# Substitutions in a nanobody against Caulobacter ribonuclease VapC

The target is ribonuclease VapC from Caulobacter: MVVDSSAIYAIIAGEPEREQLSDVLDAASRAWVSAATLTECVVVMLGKKTPGDPVAILERFIRIYRLKVVPVDEAQWRLAAEALSRFGKGRHPARLNYGDSFSYALARSLDAPLLFKGDDFAHTDIRPAL

The starting nanobody, numbered sequentially rather than by an antibody scheme: QVQLQESGGGLVQPGGSLRLSCAASGDISFIIEVGWYRQSPGKQRELVATINIFGDTEHVYSVKGRFTISRENAKNAWYLQMNSLKPEDTGVYYCHALDLRLRSSWGQGTQVTVSS

Backbone model:
């Protein structure tokens, strides 16, 4: 499965869904995250004035859940651009944003379900992992 | 493991104030949430307030406007400022921490008694 930033935030912020998301992620045989998704997480954590080092927190999260970090390649760039054209803000009820496009592109490129929270992917062609 | 130590409890008159402190030690780098809980005799332990790693706070209705949870990152310490105390606030107050693996750690508790 591919992990979106929304699932990472739900676990780290201690949201009500954290245990269900953690259980699904722990049970996965393989979990991937885009390197772009991790960079988005750092931006958000800096904006929220999170105590400690955002990189250290994310590295620990990666180790706990055995995430494979995947670089963004040319195929993913084209898939992300297609997704933003089809499902982007102001174009579609999904309202897919820039960061969402990389989670989408990785899930499409691996033909894998996406683990996410909220509605941003609900009206797309992505298979939900939960 | 995270170890928690509460302090600041005591006897106080109705309408008075107390500040509880929770000091954390051990593997504290990955605490994602701290909460204050309280337990009156013969009752279940109940949530009072929480603060997450992003600084978002939540207070139960019965203490809203009277109690404030906060943290001091430089000291690895959390606080519960309790104002306008009532006899029904009497109980043992516990600090609780949740880490990134969703493991709970509890302090030993501090007694708060509100009586004339």
């Amino acid at each position: 499965m591919v992990v979106d930033s929304s699932a990472i935030y739900a676990i780290i912020a201690g949201e009500p869904e954290r245990e269900q998301l953690s259980d699904v992620l722990d049970a996965a045989s393989r979990a991937w995250v885009s390197a772009a998704t991790l960079t988005e997480c750092v931006v958000v954590m800096l904006g929220k004035k999170t105590p400690g080092d955002p990189v250290a927190i994310l590295e620990r999260f990666i180790r706990i859940y055995r995430l494979k970090v995947v670089p963004v390649d040319e195929a993913q760039w084209r898939l992300a651009a297609e997704a933003l054209s089809r499902f982007g803000k102001g174009r579609h009820p999904a309202r897919l944003n820039y960061g969402d496009s990389f989670s989408y592109a990785l899930a499409r490129s691996l033909d894998a379900p996406l683990l996410f929270k909220g509605d941003d992917f609900a009206h797309t062609d992505i298979r939900p992992a939960l | 493991q995270v170890q928690l130590q509460e302090s600041g409890g005591g006897l106080v008159q109705p309408g008075g104030s107390l500040r509880l402190s929770c000091a954390a030690s051990g593997d504290i780098s990955f605490i994602i949430e701290v909460g204050w809980y309280r337990q009156s005799p013969g009752k279940q332990r109940e949530l009072v307030a929480t603060i997450n790693i992003f600084g978002d706070t939540e207070h139960v209705y019965s203490v809203k406007g009277r109690f404030t949870i906060s943290r001091e990152n430089a000291k690895n310490a959390w606080y519960l400022q309790m104002n306008s105390l009532k006899p029904e606030d009497t109980g043992v107050y516990y600090c609780h921490a949740l880490d990134l693996r969703l493991r709970s750690s509890w302090g030993q508790g501090t007694q708060v008694t509100v009586s004339s």

Nothing here was measured: all structures and effects on binding are computed predictions.

## 1. Phe30→Leu/Ile32→Leu

Both positions are in CDR1, where Phe30 rests against target Ile57 and Arg60, and Ile32 against target Ile12. The variant ranks far lower than the starting sequence.

It has no reliable docked structure. Leucine keeps both sites hydrophobic, so shape may matter at one or both.

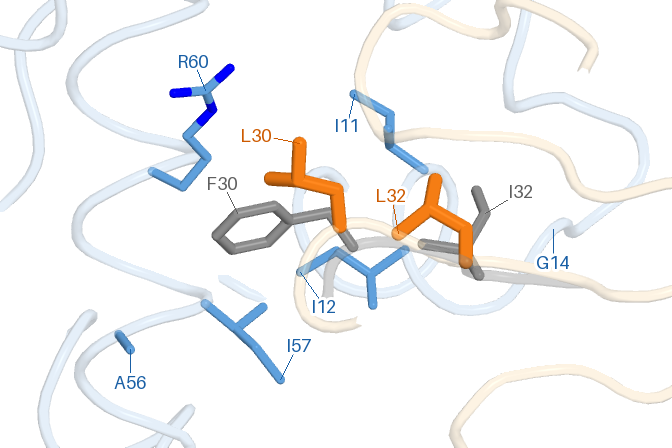
Phe30→Leu/Ile32→Leu near target Ile12, Ile57 and Arg60, with old side chains in gray, new ones in orange and target residues in blue. Dashes in these pictures mark polar contacts in a single prediction; a bond that most other predictions lack is treated as absent in the text.

## 2. Ile28→Val/Glu33→Gln

In CDR1, Ile28 has no lasting contact with VapC, while Glu33 forms a salt bridge with target Arg18. The result is a predicted gain, and this becomes the parent sequence, the one on which further variants are built.

Val28 also makes no consistent contact, and Gln33 only grazes target Ala13, Gly14 and Arg18. The contacts do not explain the gain, though a neutral amide may be cheaper to remove from water than a carboxylate.

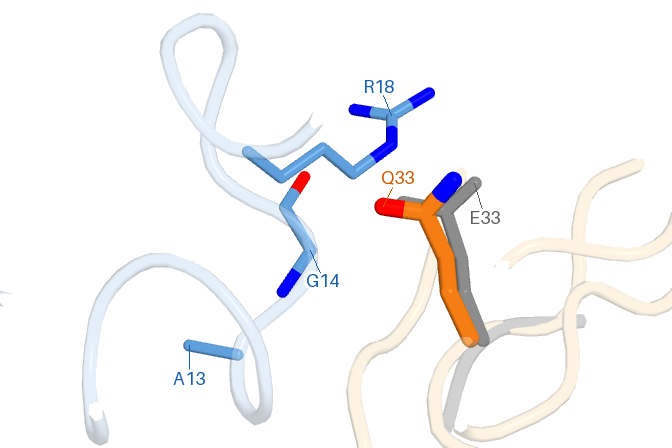
Glu33→Gln beside target Ala13, Gly14 and Arg18.

## 3. Gln33→Ile/Phe54→Gln

Gln33 makes only those glancing contacts, while Phe54 in CDR2 lies against target Ile12, Ala13, Lys48 and Thr50. The pair is predicted to diminish binding and is dropped.

Ile33 meets target Gly14 and Arg18, and Gln54 hydrogen-bonds to target Tyr9, but the ring's contacts disappear and neighboring Ile53 loses target Ile12. A hydrogen bond probably cannot repay that much nonpolar packing, although Ile33 may share the blame.

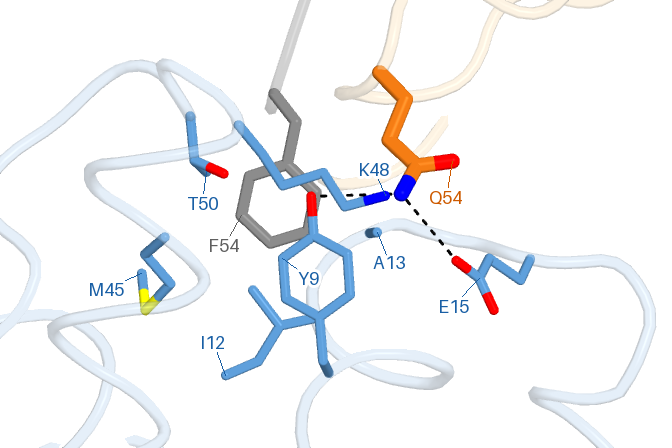
Phe54→Gln among target Tyr9, Ile12, Ala13 and Lys48.

## 4. Ile32→Pro/Leu100→Ile

Ile32 touches target Ile12, and Leu100 in CDR3 nestles among target Ile12, Arg60, Phe61 and Ile64. A large predicted loss follows, so the parent sequence stays.

No dependable binding mode emerges. Proline could distort CDR1, and isoleucine, which branches closer to the backbone than leucine, could fit poorly against the target's helices.

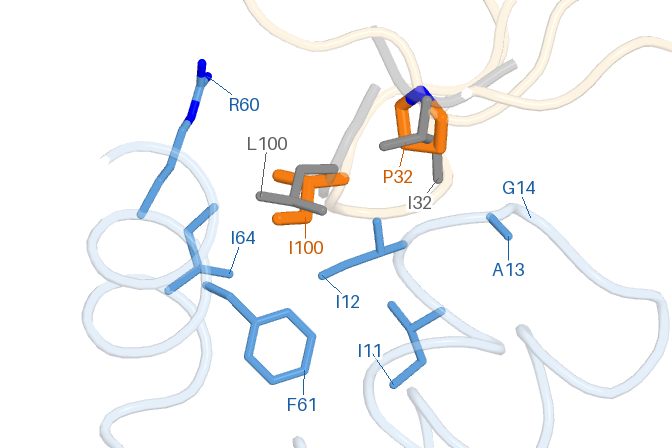
Ile32→Pro/Leu100→Ile with target Ile12, Arg60, Phe61 and Ile64.

## 5. Ile53→Met/Leu102→Tyr

Ile53 in CDR2 contacts target Ile12, Thr50 and Pro51, while Leu102 in CDR3 leans on target Arg18 and Glu19. This variant ranks far lower and is set aside.

Its placement on VapC is uncertain. Both new side chains reach farther than the old ones, so crowding at either site is plausible.

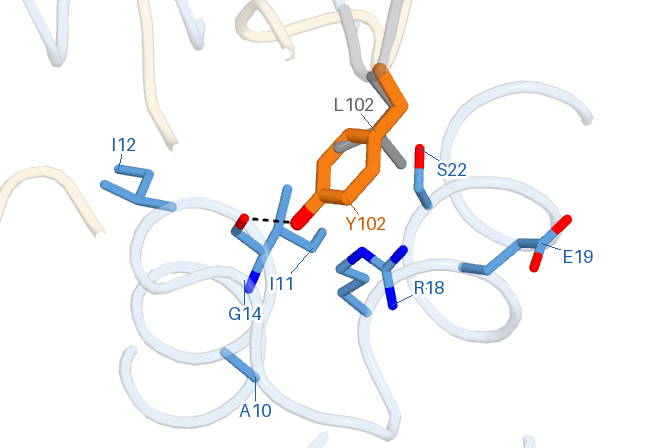
Leu102→Tyr near target Arg18, Glu19 and Ser22.

## 6. Leu102→Val

Here Leu102, lying against target Arg18 and Glu19, changes alone. The substitution is predicted to boost binding and enters the parent sequence.

Val102 keeps both partners and adds target Ser22. Elsewhere, binder Phe30 gains target Ala56, binder Ile53 trades target Thr50 and Pro51 for Ile57, and binder Phe54 trades packing against target Thr50 for Tyr9. The shorter side chain may let the whole nanobody settle into a better fit.

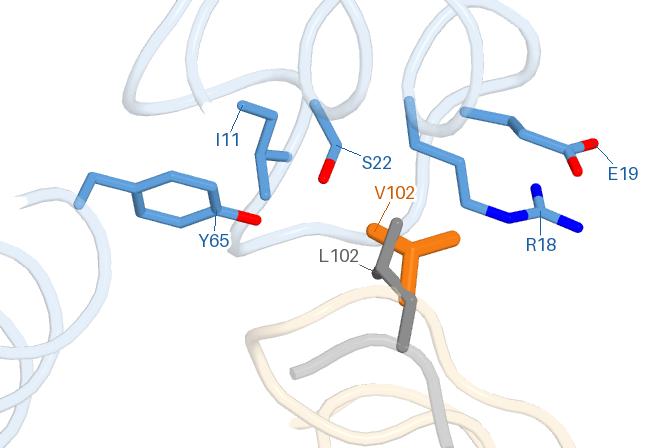
Leu102→Val beside target Arg18, Glu19 and Ser22.

## 7. Phe30→Leu/Ile53→Glu

Binder Phe30 now covers target Ala56, Ile57 and Arg60, and binder Ile53 touches target Ile12 and Ile57. The predicted loss is large, and neither substitution is kept.

There is no trustworthy complex to inspect. A charge between two isoleucines is probably costly, but Leu30 may contribute too.

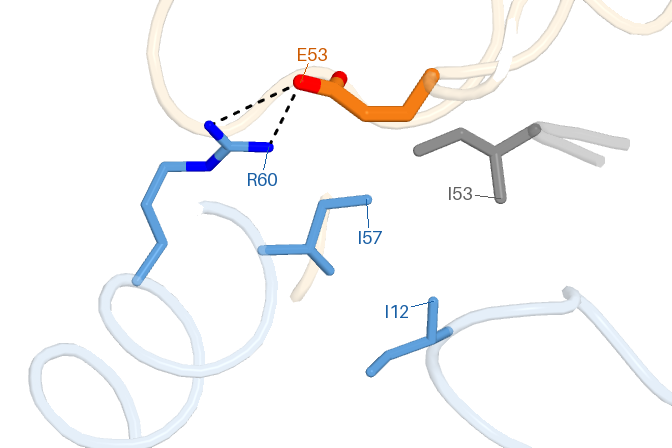
Ile53→Glu near target Ile12, Ile57 and Arg60.

## 8. Phe30→Asp

This replaces the CDR1 ring that covers target Ala56, Ile57 and Arg60 with a short acid. The variant ranks about level, leaving the parent sequence unchanged.

Asp30 forms a salt bridge with target Arg60, while binder Leu100 loses target Ile12. The charge pair appears to offset the lost packing, so an aromatic ring is not essential here.

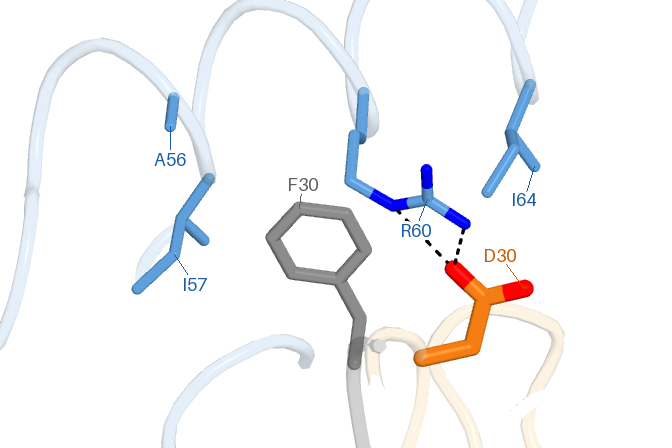
Phe30→Asp with target Ala56, Ile57 and Arg60.

## 9. Phe30→Gly/Val102→Pro

Binder Phe30 has the same partners, and binder Val102 sits against target Arg18, Glu19 and Ser22. Together the substitutions are predicted to diminish binding sharply, and both are discarded.

Gly30 merely brushes target Arg60, and Pro102 retains only target Arg18. Binder Ser29 gains a hydrogen bond to target Arg60, but binder Phe54 loses target Tyr9 and Pro51. Thinner packing is a likely cause, perhaps compounded by altered loop shapes.

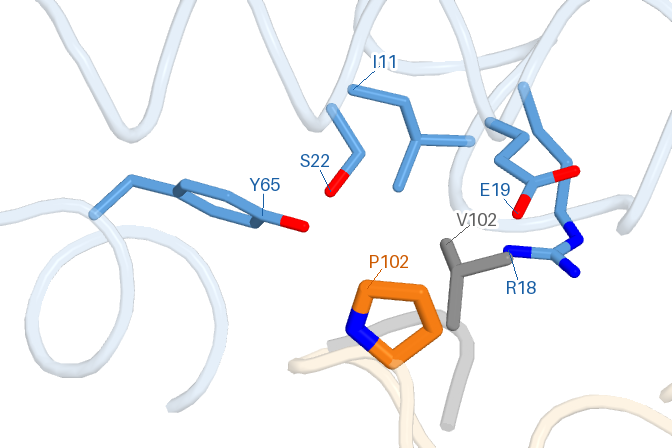
Val102→Pro near target Arg18, Glu19 and Ser22.

## 10. Gln33→Gly/Phe54→Ser

Binder Gln33 skims target Gly14 and Arg18. Binder Phe54 is surrounded by target Tyr9, Ile12, Ala13, Met45, Lys48 and Pro51, and its backbone hydrogen-bonds to target Thr50. The variant ranks far below the parent sequence, which stands.

No convincing docking results. Serine probably leaves the ring's pocket largely empty, consistent with variant 3, though position 33 changes in both cases.

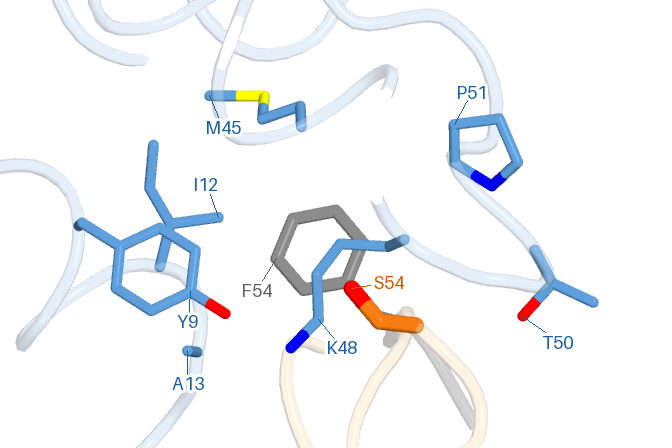
Phe54→Ser, laid onto the parent sequence's pose, among target Tyr9, Ile12, Met45 and Lys48.

## 11. Ser29→Asp/Gly55→Asp

Ser29 in CDR1 has no stable partner on VapC, and Gly55 in CDR2 only just reaches target Thr50. This variant ranks higher and becomes the parent sequence.

Asp29 forms a salt bridge with target Arg60. Asp55 rests on target Thr50 and hydrogen-bonds to it, while the backbone of binder Phe54 gives up its bond to that residue. Both acids seem to put underused positions to work, but their contributions cannot be separated.

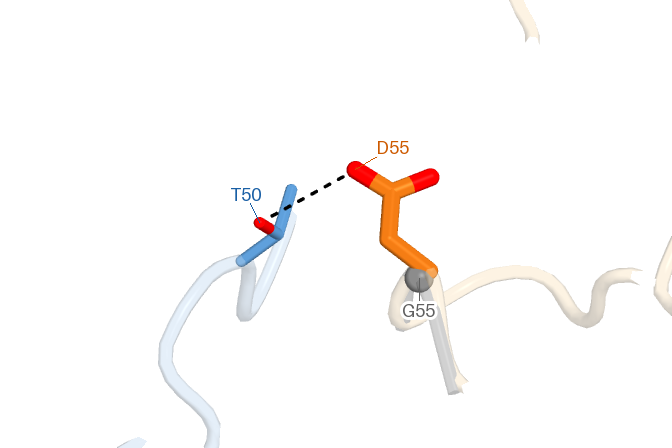
Gly55→Asp beside target Thr50.

## 12. Asp55→Gly/Val102→Pro

Binder Asp55 holds target Thr50, and binder Val102 contacts target Arg18, Glu19 and Ser22. The outcome is a large predicted loss, so the parent sequence is retained.

Gly55 has no persistent contact, and Pro102 only grazes target Ser22 and Tyr65. Because earlier parent sequences tolerate Gly55 and variant 9 also carries Pro102, proline is the stronger suspect, although it is never tested alone.

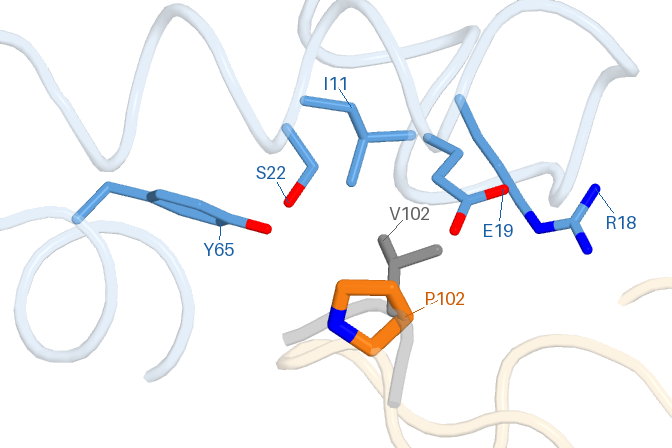
Val102→Pro with target Arg18, Ser22 and Tyr65.

## 13. Asp29→Leu/Leu98→Phe

Binder Asp29 pairs with target Arg60, and Leu98 in CDR3 lies against target Arg18. The variant ranks lower and is not carried forward.

Phe98 keeps target Arg18 and adds Gly14, but Leu29 finds no regular partner and binder Ile53 loses target Ile12. The larger ring apparently does not make up for the missing salt bridge, and may itself disturb the fit.

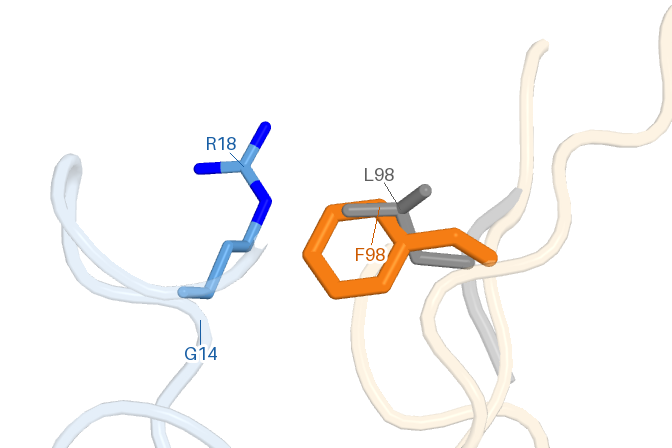
Leu98→Phe beside target Gly14 and Arg18.

## 14. Asp56→Ser

Asp56 in CDR2 forms a salt bridge with target Lys48. This single substitution is predicted to diminish binding greatly, so aspartate stays.

Ser56 makes no sustained contact. The loop's other contacts shift too: binder Ile53 and Phe54 pick up target Thr50 while losing target Ile57 and Pro51, respectively, and binder Asp55 loses its hydrogen bond. A new salt bridge from binder Asp27 to target Arg60 does not compensate. Asp56 probably both supplies attraction and holds CDR2 in position.

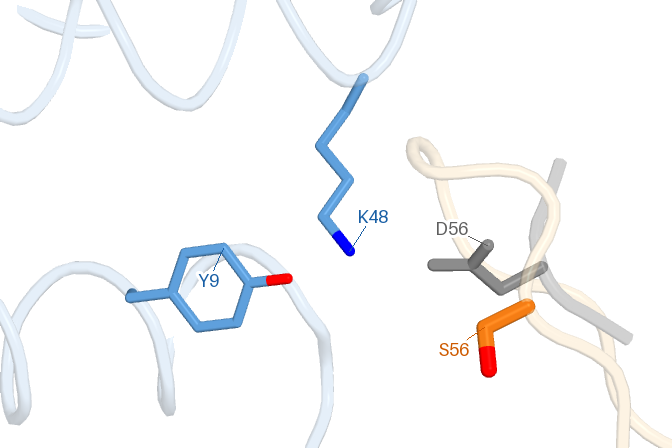
Asp56→Ser near target Tyr9 and Lys48.

## 15. Phe30→Leu/Phe54→Ile

Binder Phe30 lies over target Ala56, Ile57 and Arg60, while binder Phe54 fills the pocket around target Tyr9, Ile12 and Met45. The variant ranks far lower, and the parent sequence holds.

It cannot be placed reliably on VapC. Branched aliphatic side chains may be poor stand-ins for flat rings, with Leu30 also lacking the compensating charge of Asp30. Either substitution could be responsible.

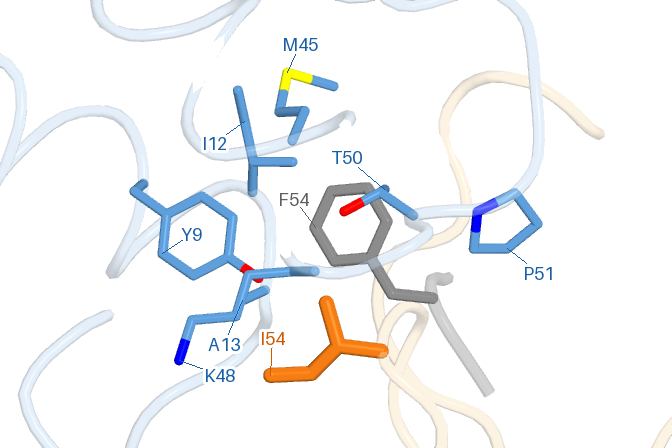
Phe54→Ile among target Tyr9, Ile12, Met45 and Lys48.

## What VapC wants from a binder

The best design is variant 11, carrying Ile28→Val/Ser29→Asp/Glu33→Gln/Gly55→Asp/Leu102→Val. It ranks far higher than the start, and its interface is predicted with confidence.

Its sequence: QVQLQESGGGLVQPGGSLRLSCAASGDVDFIIQVGWYRQSPGKQRELVATINIFDDTEHVYSVKGRFTISRENAKNAWYLQMNSLKPEDTGVYYCHALDLRVRSSWGQGTQVTVSS

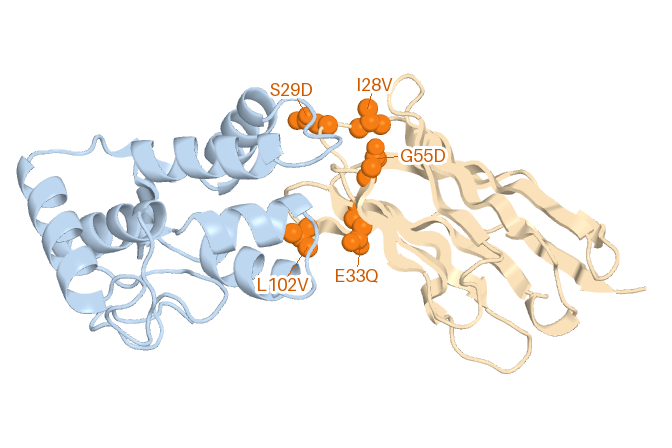
The final complex, with VapC in pale blue, the nanobody in pale orange and side chains that differ from the start as orange spheres.

The predictions favor a hydrophobic center built around target Ile12 by binder Ile32, Ile53, Phe54 and Leu100. The ring at 54 extends toward target Tyr9 and Met45, and the leucine at 100 toward target Phe61 and Ile64. Every variant altering this center ranks lower, even with conservative substitutions, though all are double changes.

Around it, they favor acids facing specific partners: binder Asp56 with target Lys48, the best supported, then binder Asp29 with target Arg60 and binder Asp55 with target Thr50. Not every salt bridge is needed, since the best design has neutral Gln33, which hydrogen-bonds to the backbone of target Gly14. Binder position 102 prefers compact valine to leucine, and position 30 accepts either phenylalanine or aspartate.

The predictions argue most directly against removing the binder's acid at 56. On the weaker evidence of paired substitutions, they also discourage losing the ring at 54, placing a charge at 53, putting proline at 32 or 102, and using leucine or glycine at 30.